The target was a thioesterase from Bacteroidota, possibly a single domain of the full protein.

Target sequence: MTYIKKQFISKPILVRYGETDQMGIVHHSNYLRYFEVARLEWLTALGVSYTSMEKQGIIMPVIDANLSYKTSALFDDSLIIHIELDEIPKVKIKFSYEIRNQKNQVVCLGTTSLAFLNSETRKPIRCPENFTALFRD

Starting binder, a 73-residue minibinder: QPPINMYEYIKENPGSKGSGLYMLIDIADSRDDLEAKGMDAEEIYDKADSLYDNEKYKEFYKYYIELMEILAQ

A model of the two together, with the target as the first chain:
């Protein structure tokens, strides 16, 4: 049995005052932080711990990101992030994101690519088999 | 705003030491494509890795560009 679609929906994220400028508009750099929140939430739901992976000598830095800003996020907005895995990971893992506000307007679209690296050598390694197996269904 | 493509960046910034890890990642991620073209992906990675580790950055960059051109065919 093969599943061709991998996706997750985050819990609501409330925009904090410190994330906004004096006009109440979220600075766009915070969208990468919202992507990270959704990504970490999904990995936890899959039973994967960044801490456990790091103890086994594996790190996953973001190596590329792309963002497309649609509607500004404002102070007091409640954001929902839809996250999808585009392909089964090999050495890179690429996620796609869609952020929506409480009015169901698209706030931001984006992607991040991460790489699996050995934490000591900082050299690329293949995605661990127990991690890859989570997405093969 | 278009994403920065590592291939285009390296062509415009030859000899950049900061891009070497990203090039190694690209080569490692290209294993299946290289082998589909009849090439030994492990040997290719080891050569690139050795050039990088021995600070042969111009040779490393040229080799990387050659590989990316082969993969684009």
């Amino acid at each position: 049995m093969t599943y061709i679609k991998k996706q997750f929906i985050s819990k609501p994220i409330l925009v904090r005052y410190g994330e906004t400028d004096q006009m109440g508009i979220v600075h766009h750099s915070n969208y990468l932080r919202y992507f990270e929140v959704a990504r970490l939430e999904w990995l936890t739901a899959l039973g994967v711990s960044y801490t456990s992976m790091e103890k086994q000598g594996i790190i996953m830095p973001v190596i590329d990101a792309n963002l497309s800003y649609k509607t500004s996020a404002l102070f007091d907005d409640s954001l929902i992030i839809h996250i999808e895995l585009d392909e089964i990971p090999k050495v890179k893992i690429k996620f796609s994101y869609e952020i929506r506000n409480q009015k169901n307007q698209v706030v931001c679209l984006g992607t991040t690519s991460l790489a699996f690296l050995n934490s000591e050598t900082r050299k690329p390694i293949r995605c661990p088999e127990n991690f890859t197996a989570l997405f093969r269904d | 705003q278009p994403p920065i493509n590592m291939y285009e960046y390296i062509k415009e910034n030859p000899g950049s030491k900061g891009s070497g890890l990203y090039m190694l990642i690209d080569i490692a991620d290209s294993r299946d494509d290289l082998e589909a073209k009849g090439m030994d992906a492990e040997e290719i990675y080891d050569k690139a890795d050795s050039l990088y580790d021995n600070e042969k950055y111009k040779e490393f960059y040229k080799y990387y560009i050659e590989l990316m051109e082969i993969l684009a065919q």

Every structure and every effect on binding described here was a computational prediction, and none was measured.

Introduced together into the starting binder, Asp29→Ser and Tyr45→Phe produced a large loss in predicted binding. Asp29, in the binder's second helix, had rested against the target's Val91 and Lys92 and hydrogen-bonded to their backbone. Tyr45, in the third helix, had lain against the target's Pro124. The candidate could not be placed on the target with confidence. Serine's shorter reach may have broken the hydrogen bonds, but the missing tyrosine hydroxyl could also have mattered.

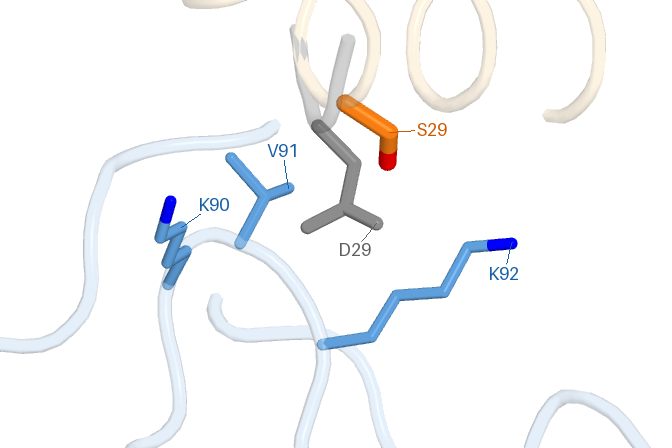
Asp29→Ser beside the target's Lys90, Val91 and Lys92, with the old side chain in gray, the new one in orange and target residues in blue. Each close-up shows one of several predicted models, with close polar atoms joined by dashes; the discussion ignores those that don't recur across predictions.

The outcome of Tyr63→Phe with Ile65→Lys was a large gain in predicted binding. Both positions lay in the binder's fourth helix, and neither touched the target consistently, before or after. The new contacts appeared near the binder's N-terminus: Pro3 settled against the target's Ala65 and Leu67, and Ile4 formed a backbone-to-backbone hydrogen bond with that same Ala65. The effect was presumably indirect, perhaps through the binder's fold, and could not be assigned to either substitution alone. This candidate became the best design so far.

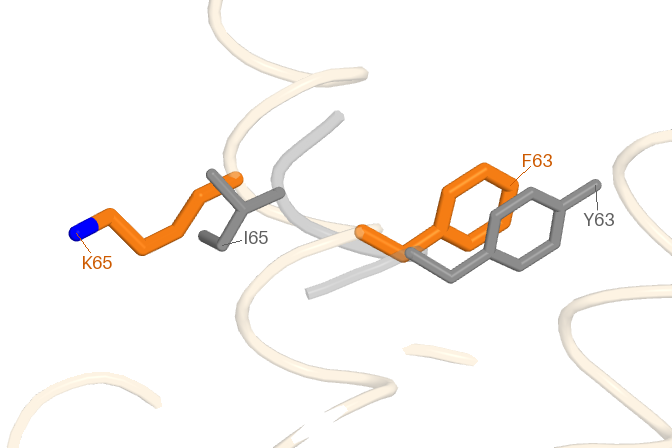
Tyr63→Phe and Ile65→Lys, with no target residue near enough to be drawn.

With Pro3→Val and Asn5→Ser swapped into the N-terminal loop, the binder ended up weaker in the prediction. Where Pro3 had fitted against the target's Ala65 and Leu67, valine only grazed that strand. Position 5 was marginal either way: asparagine brushed the target's Asp64 and Asn66, and serine only Asp64. Proline's ring restricts the backbone and may have held the loop in place, although the pairing left its share uncertain.

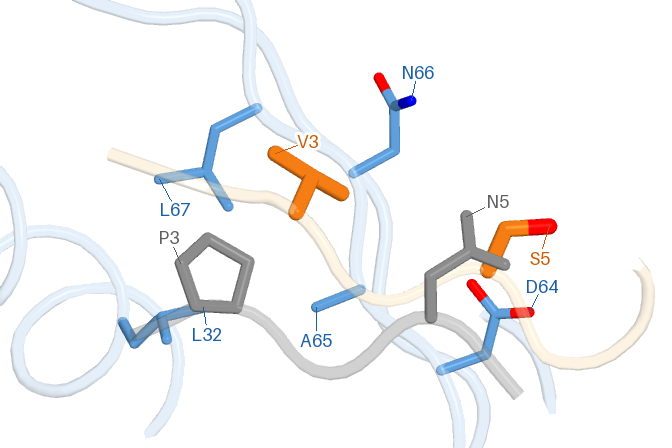
Pro3→Val and Asn5→Ser near the target's Leu32, Asp64, Ala65, Asn66 and Leu67.

Introduced into the best design so far, Gly18→Leu produced a gain in predicted binding. Neither residue at this position in the second helix made lasting contact with the target, and the binder's Arg31 stopped touching the target's Arg126. Leucine favors a helix much more than glycine does, so it may have steadied this one, and parting two positive side chains may also have helped. The substitution was carried forward alongside Phe63 and Lys65.

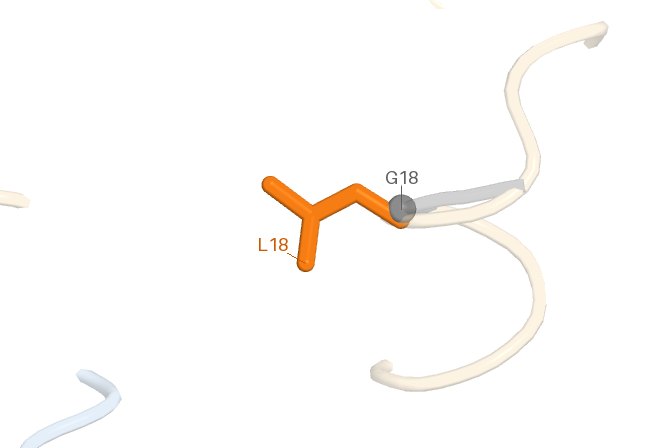
Gly18→Leu, with no target residue close enough to appear.

The outcome of Ile4→Thr was a large loss of predicted binding. The binder's Ile4 had leaned on the target's Asp64 while its backbone paired with Ala65. Threonine kept neither contact, and the binder's Met6 also lost its hold on the target's Asp64 and Lys92. Since threonine has the same backbone groups, the result suggested that a larger, nonpolar side chain was needed to seat the loop where those groups could bond.

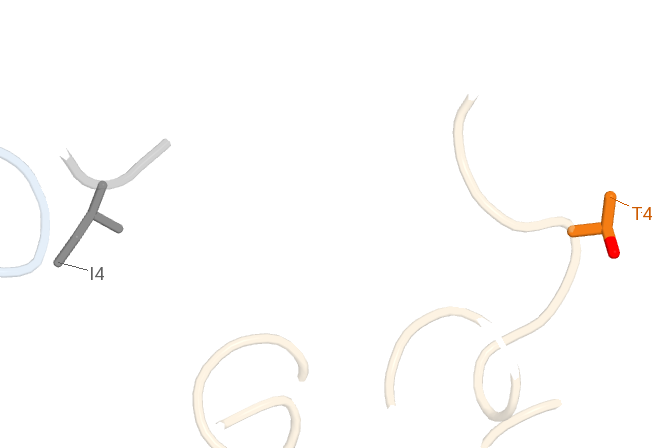
Ile4→Thr, with the old binder laid onto the new pose and no target residue in drawing range.

Swapping in Tyr22→Val and Asp32→Trp, both in the second helix, left a binder predicted to be weaker. Tyr22 had covered the target's Ile63, which valine no longer reached reliably. Tryptophan lay against the target's Lys90 and Arg126 but gave up the salt bridge from Asp32 to Lys90. The binder's Met6 and Leu24 also slipped from the target's Lys92 and Lys123, respectively. Either the lost hydrophobic contact or the lost charge pair could have been responsible.

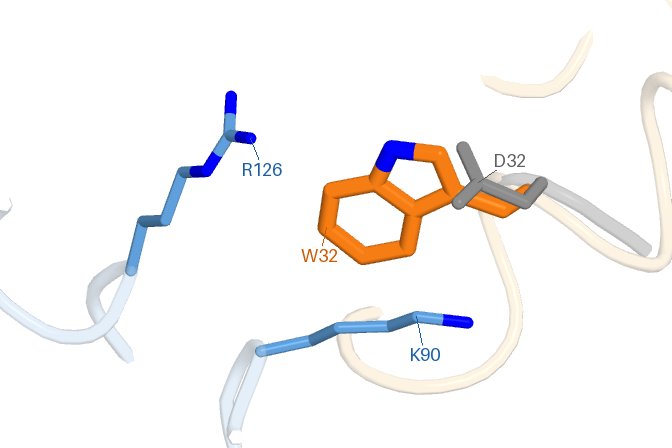
Asp32→Trp next to the target's Lys90 and Arg126.

Introduced alone, Tyr22→Asn produced a large drop in predicted binding. The small, polar amide only skimmed the target's Ile63, a nonpolar side chain better matched by an aromatic ring. The binder's Ile4 also came away from the target's Asp64 and Ala65, and Met6 from Lys92. Tyr22 therefore seemed to support the N-terminal contacts as well as making its own.

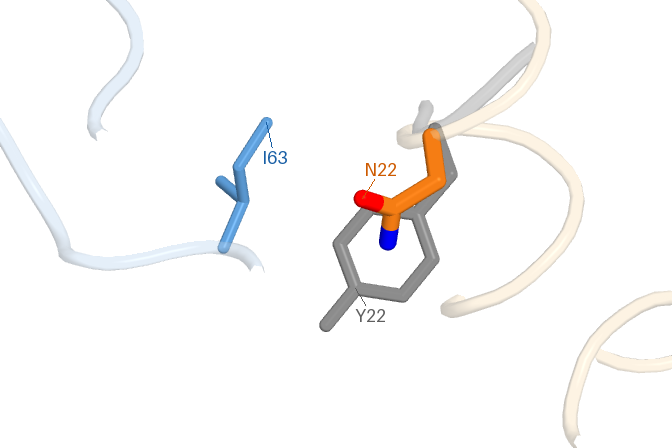
Tyr22→Asn beside the target's Ile63.

The outcome of Gln1→His with Leu24→Gln was a large loss in computed binding. At the binder's tip, where glutamine had only brushed the target's His28, histidine made a backbone hydrogen bond to it and touched both His28 and Ser29. In the second helix, Leu24 had contacted the target's Lys123 and Pro124, but glutamine kept only Pro124, and the binder's Tyr45 lost that proline. The added contacts at a flexible terminus apparently could not offset a disturbed hydrophobic patch, though the two effects were not separated.

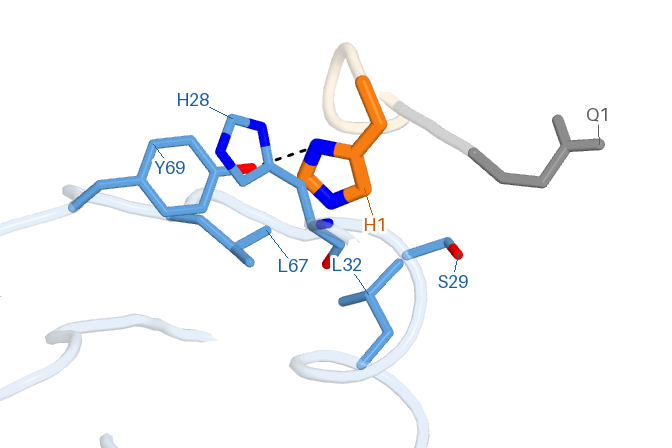
Gln1→His near the target's His28, Ser29, Leu32, Leu67 and Tyr69, with the old binder laid onto the new pose.

With Asp29→Val swapped in, the binder ended up much weaker in the prediction, with no dependable placement on the target. Valine's side chain cannot form the hydrogen bonds that aspartate had made to the backbone of the target's Val91 and Lys92. Here the position was changed alone, which pointed to those bonds as an anchor of the interface.

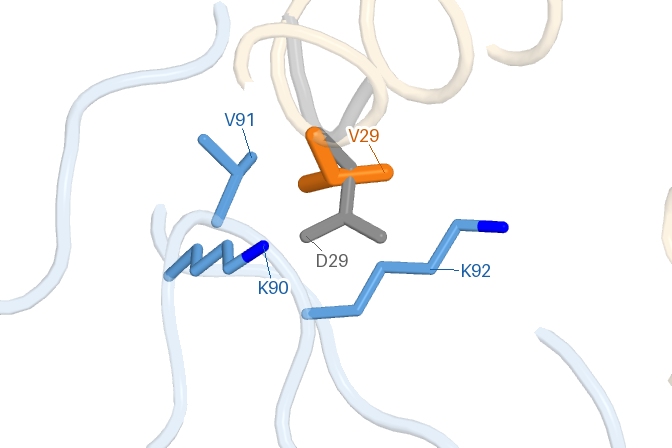
Asp29→Val by the target's Lys90, Val91 and Lys92, with the candidate laid onto the earlier design's pose.

Introduced into the best design so far, Ala28→Val and Tyr52→Phe produced a large loss in predicted binding. The binder's Ala28, in the second helix, had nestled against the target's Val91 and Pro124, while Tyr52, in the third, had lain along Lys123. The candidate's position on the target was too uncertain for new contacts to be read. A branched side chain may have crowded a space suited to a methyl group, but a role for the tyrosine hydroxyl could not be excluded.

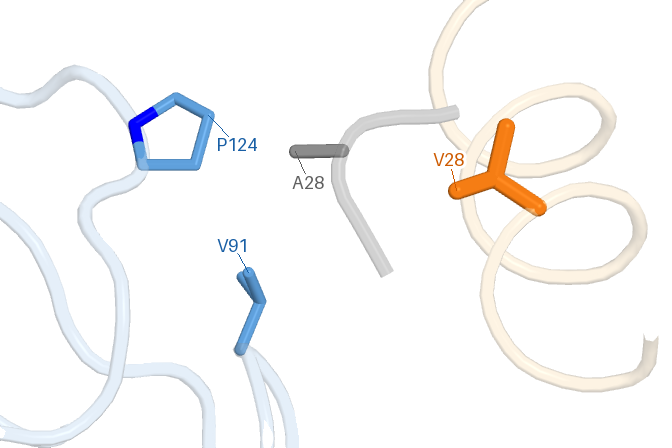
Ala28→Val with the target's Val91 and Pro124, the candidate laid onto the earlier design's pose.

The outcome of Met6→Phe with Ser16→Asp was a steep fall in predicted binding. Met6, in the binder's first helix, had made a backbone hydrogen bond to the target's Asp64 and touched both Asp64 and Lys92. Phenylalanine held none of this, and loop position 16 had no regular target contact in either form. The binder shifted, losing Ile4's contacts and the hydrogen bond from its Tyr7 to the target's Lys92. A rigid ring may have fitted poorly where flexible methionine had lain, though Asp16 might have contributed indirectly.

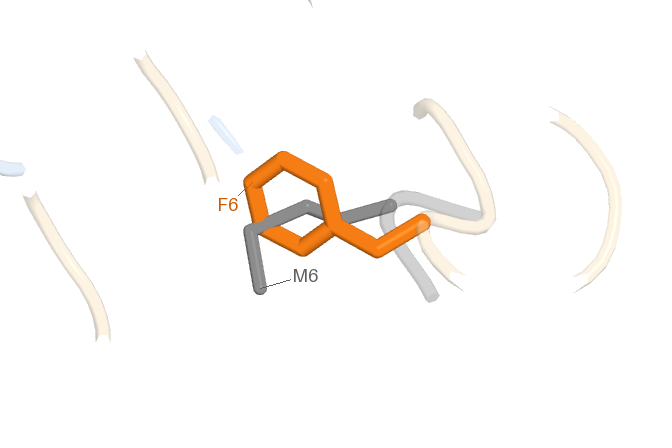
Met6→Phe, with the old binder laid onto the new pose and no target residue near enough to show.

Swapping in Leu21→Tyr gave a weaker binder in the prediction. Leucine, in the second helix, had only skirted the target's Arg122 and Pro124. Tyrosine reached Leu117 and Arg122 and hydrogen-bonded to the Arg122 backbone, and the binder's Tyr22 gained a hydrogen bond to the backbone of the target's Ile63. Only the contact between the binder's Met6 and the target's Lys92 disappeared. The contacts did not readily explain this result, a reminder that adding contacts need not improve a design.

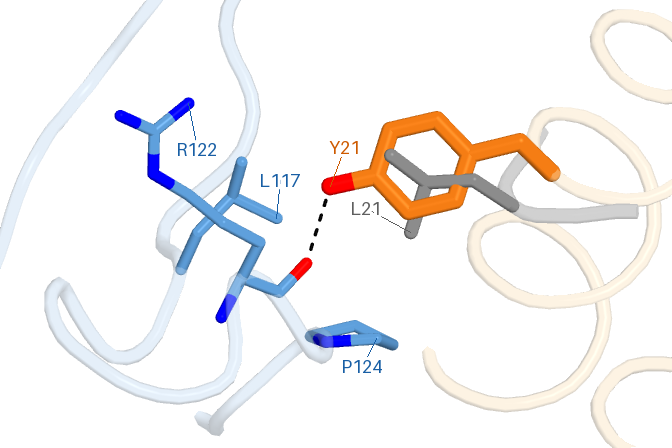
Leu21→Tyr among the target's Leu117, Arg122 and Pro124.

Introduced into the best design so far, Tyr22→Asp produced a large loss in modelled binding. Aspartate did not stay in contact with the target's Ile63. The binder's Ile4 again left the target's Asp64 and Ala65, and Met6 lost its hydrogen bond to Asp64. Valine, asparagine and aspartate had each failed to cover Ile63, which suggested that the position needed size as well as a nonpolar surface.

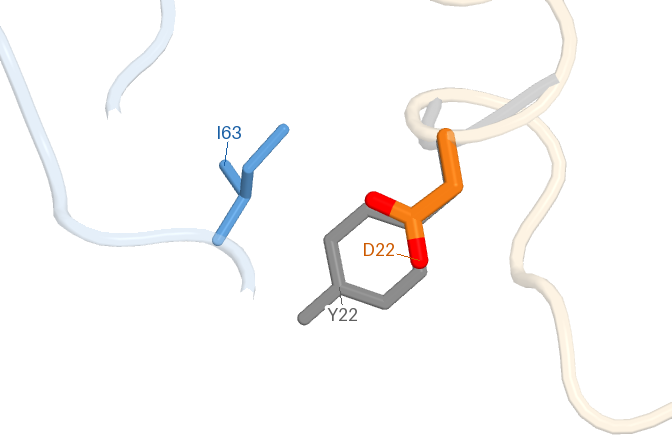
Tyr22→Asp beside the target's Ile63.

The outcome of Met6→Lys was a loss of predicted binding. Lysine touched the target's Ile63 and Asp64, but the backbone hydrogen bond to Asp64 was gone, and the new positive charge sat close to the target's Lys92. The binder's Tyr7 also lost its hydrogen bond to that lysine. Charge repulsion was a plausible cause, since lysine otherwise resembles methionine in being long and flexible.

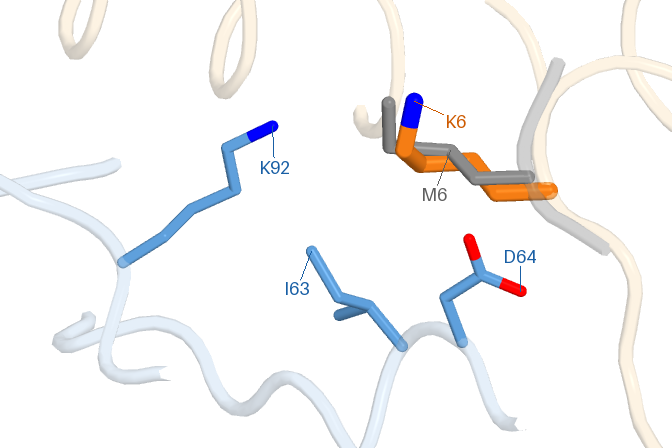
Met6→Lys near the target's Ile63, Asp64 and Lys92.

With Tyr7→Asp and Asp49→Tyr swapped in, the binder was predicted to be weaker. In the first helix, Tyr7's hydrogen bond to the target's Lys92 gave way to a glancing contact with Asp64. In the third, Asp49's salt bridge to the target's Lys123 became simple side-chain packing. The binder's Met6, Leu24 and Tyr45 also lost the target's Lys92, Lys123 and Pro124, respectively. Each substitution removed a polar partner from a target lysine, so either could have caused the decline.

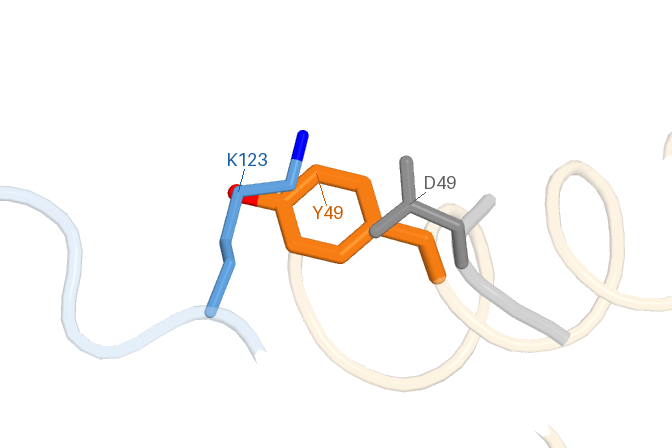
Asp49→Tyr next to the target's Lys123.

Introduced into the best design so far, Ile4→Leu produced no net change in predicted binding. Leucine kept both the contact with the target's Asp64 and the backbone pairing with Ala65. Set beside the threonine result, this suggested that size and hydrophobicity mattered more than the exact branching. Ile4 was retained.

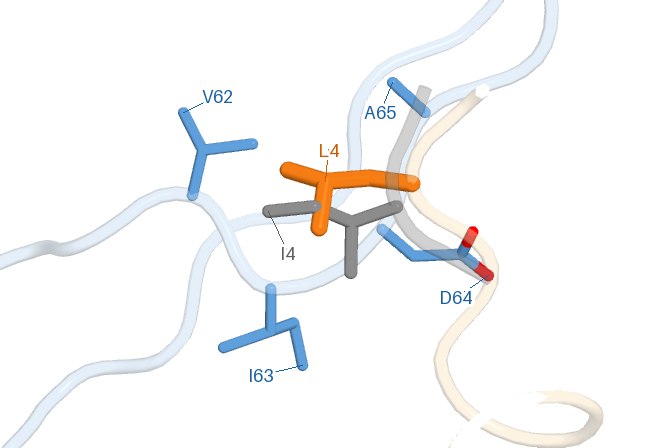
Ile4→Leu along the target's Val62, Ile63, Asp64 and Ala65.

The outcome of Tyr22→Asp with Asp29→Gln was a large loss of predicted binding. As before, Asp22 let go of the target's Ile63, and the binder's Ile4 and Met6 lost their backbone hydrogen bonds. Gln29 preserved the hydrogen bonds to the backbone of the target's Val91 and Lys92, while resting on Lys90 and Lys92. Because Tyr22→Asp had caused a large loss by itself, the candidate said little about whether glutamine could replace Asp29.

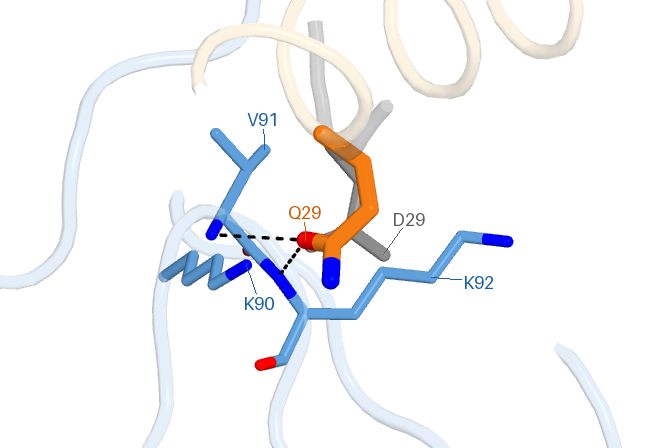
Asp29→Gln beside the target's Lys90, Val91 and Lys92.

Swapping in Leu24→Ala left the binder much weaker in the prediction. Alanine still touched the target's Pro124 but no longer Lys123. The binder's Tyr45 lost Pro124, and Asp49 lost its salt bridge to Lys123. Much as the glutamine candidate had hinted, leucine's nonpolar bulk appeared to hold this target loop against both the second and third helices.

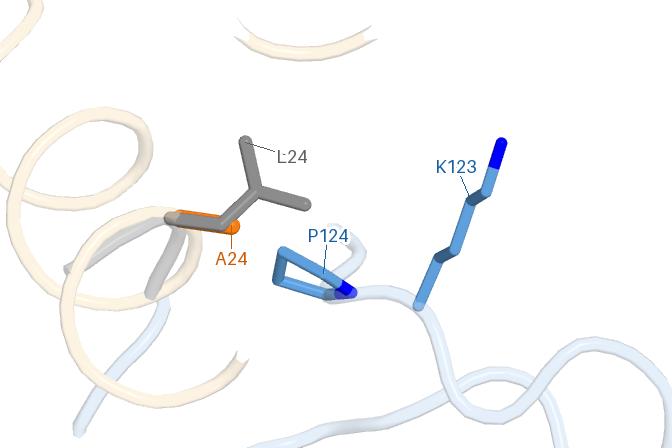
Leu24→Ala by the target's Lys123 and Pro124.

The best design overall carried Gly18→Leu, Tyr63→Phe and Ile65→Lys. It had a confidently modelled interface and was predicted to bind much better than the starting binder, although none of these residues consistently touched the target.

Final sequence: QPPINMYEYIKENPGSKLSGLYMLIDIADSRDDLEAKGMDAEEIYDKADSLYDNEKYKEFYKFYKELMEILAQ

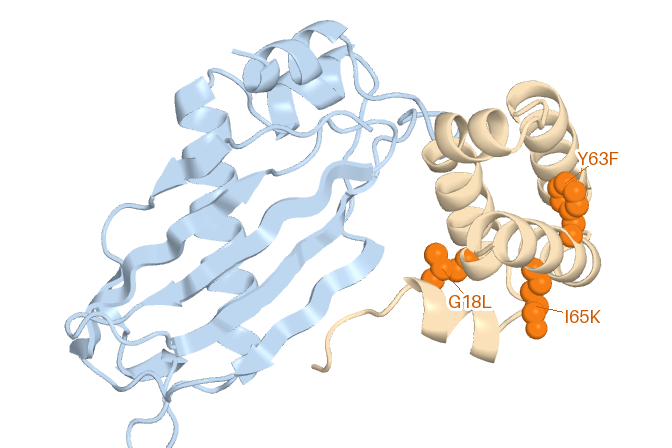
The whole final complex, with the target in pale blue, the binder in pale orange and the side chains that differ from the start as orange spheres.

The predictions favored a binder with a hydrophobic center on its second helix: a large aromatic residue at position 22 over the target's Ile63, and leucine at 24 against the target's Lys123 and Pro124. The binder's Ile25, never varied, lay among the target's Ile63, Lys92, Ala115, Leu117 and Pro124, and position 28 probably needed to stay small. Position 29 called for a side chain able to hydrogen-bond to the backbone of the target's Val91 and Lys92, with aspartate the best supported.

Along the target's strand from Asp64 to Leu67, the predictions favored isoleucine or leucine at binder position 4, uncharged and flexible methionine at 6 and, less certainly, proline at 3. The target's lysines were met by acidic and polar binder residues: Asp32 at Lys90, Asp26 and Tyr7 at Lys92, and Asp49 and Asp53 at Lys123. The binder's Tyr45 and Tyr52 flanked the target's Pro124 and Lys123. None of these acids and tyrosines was tested alone.

The changes to avoid, by these predictions, were small or polar residues at binder positions 4, 22 and 24, valine at 29, tyrosine at 21 and positive charge near the target's Lys92. The predicted gains came from keeping the contact residues intact and changing helix positions away from the interface.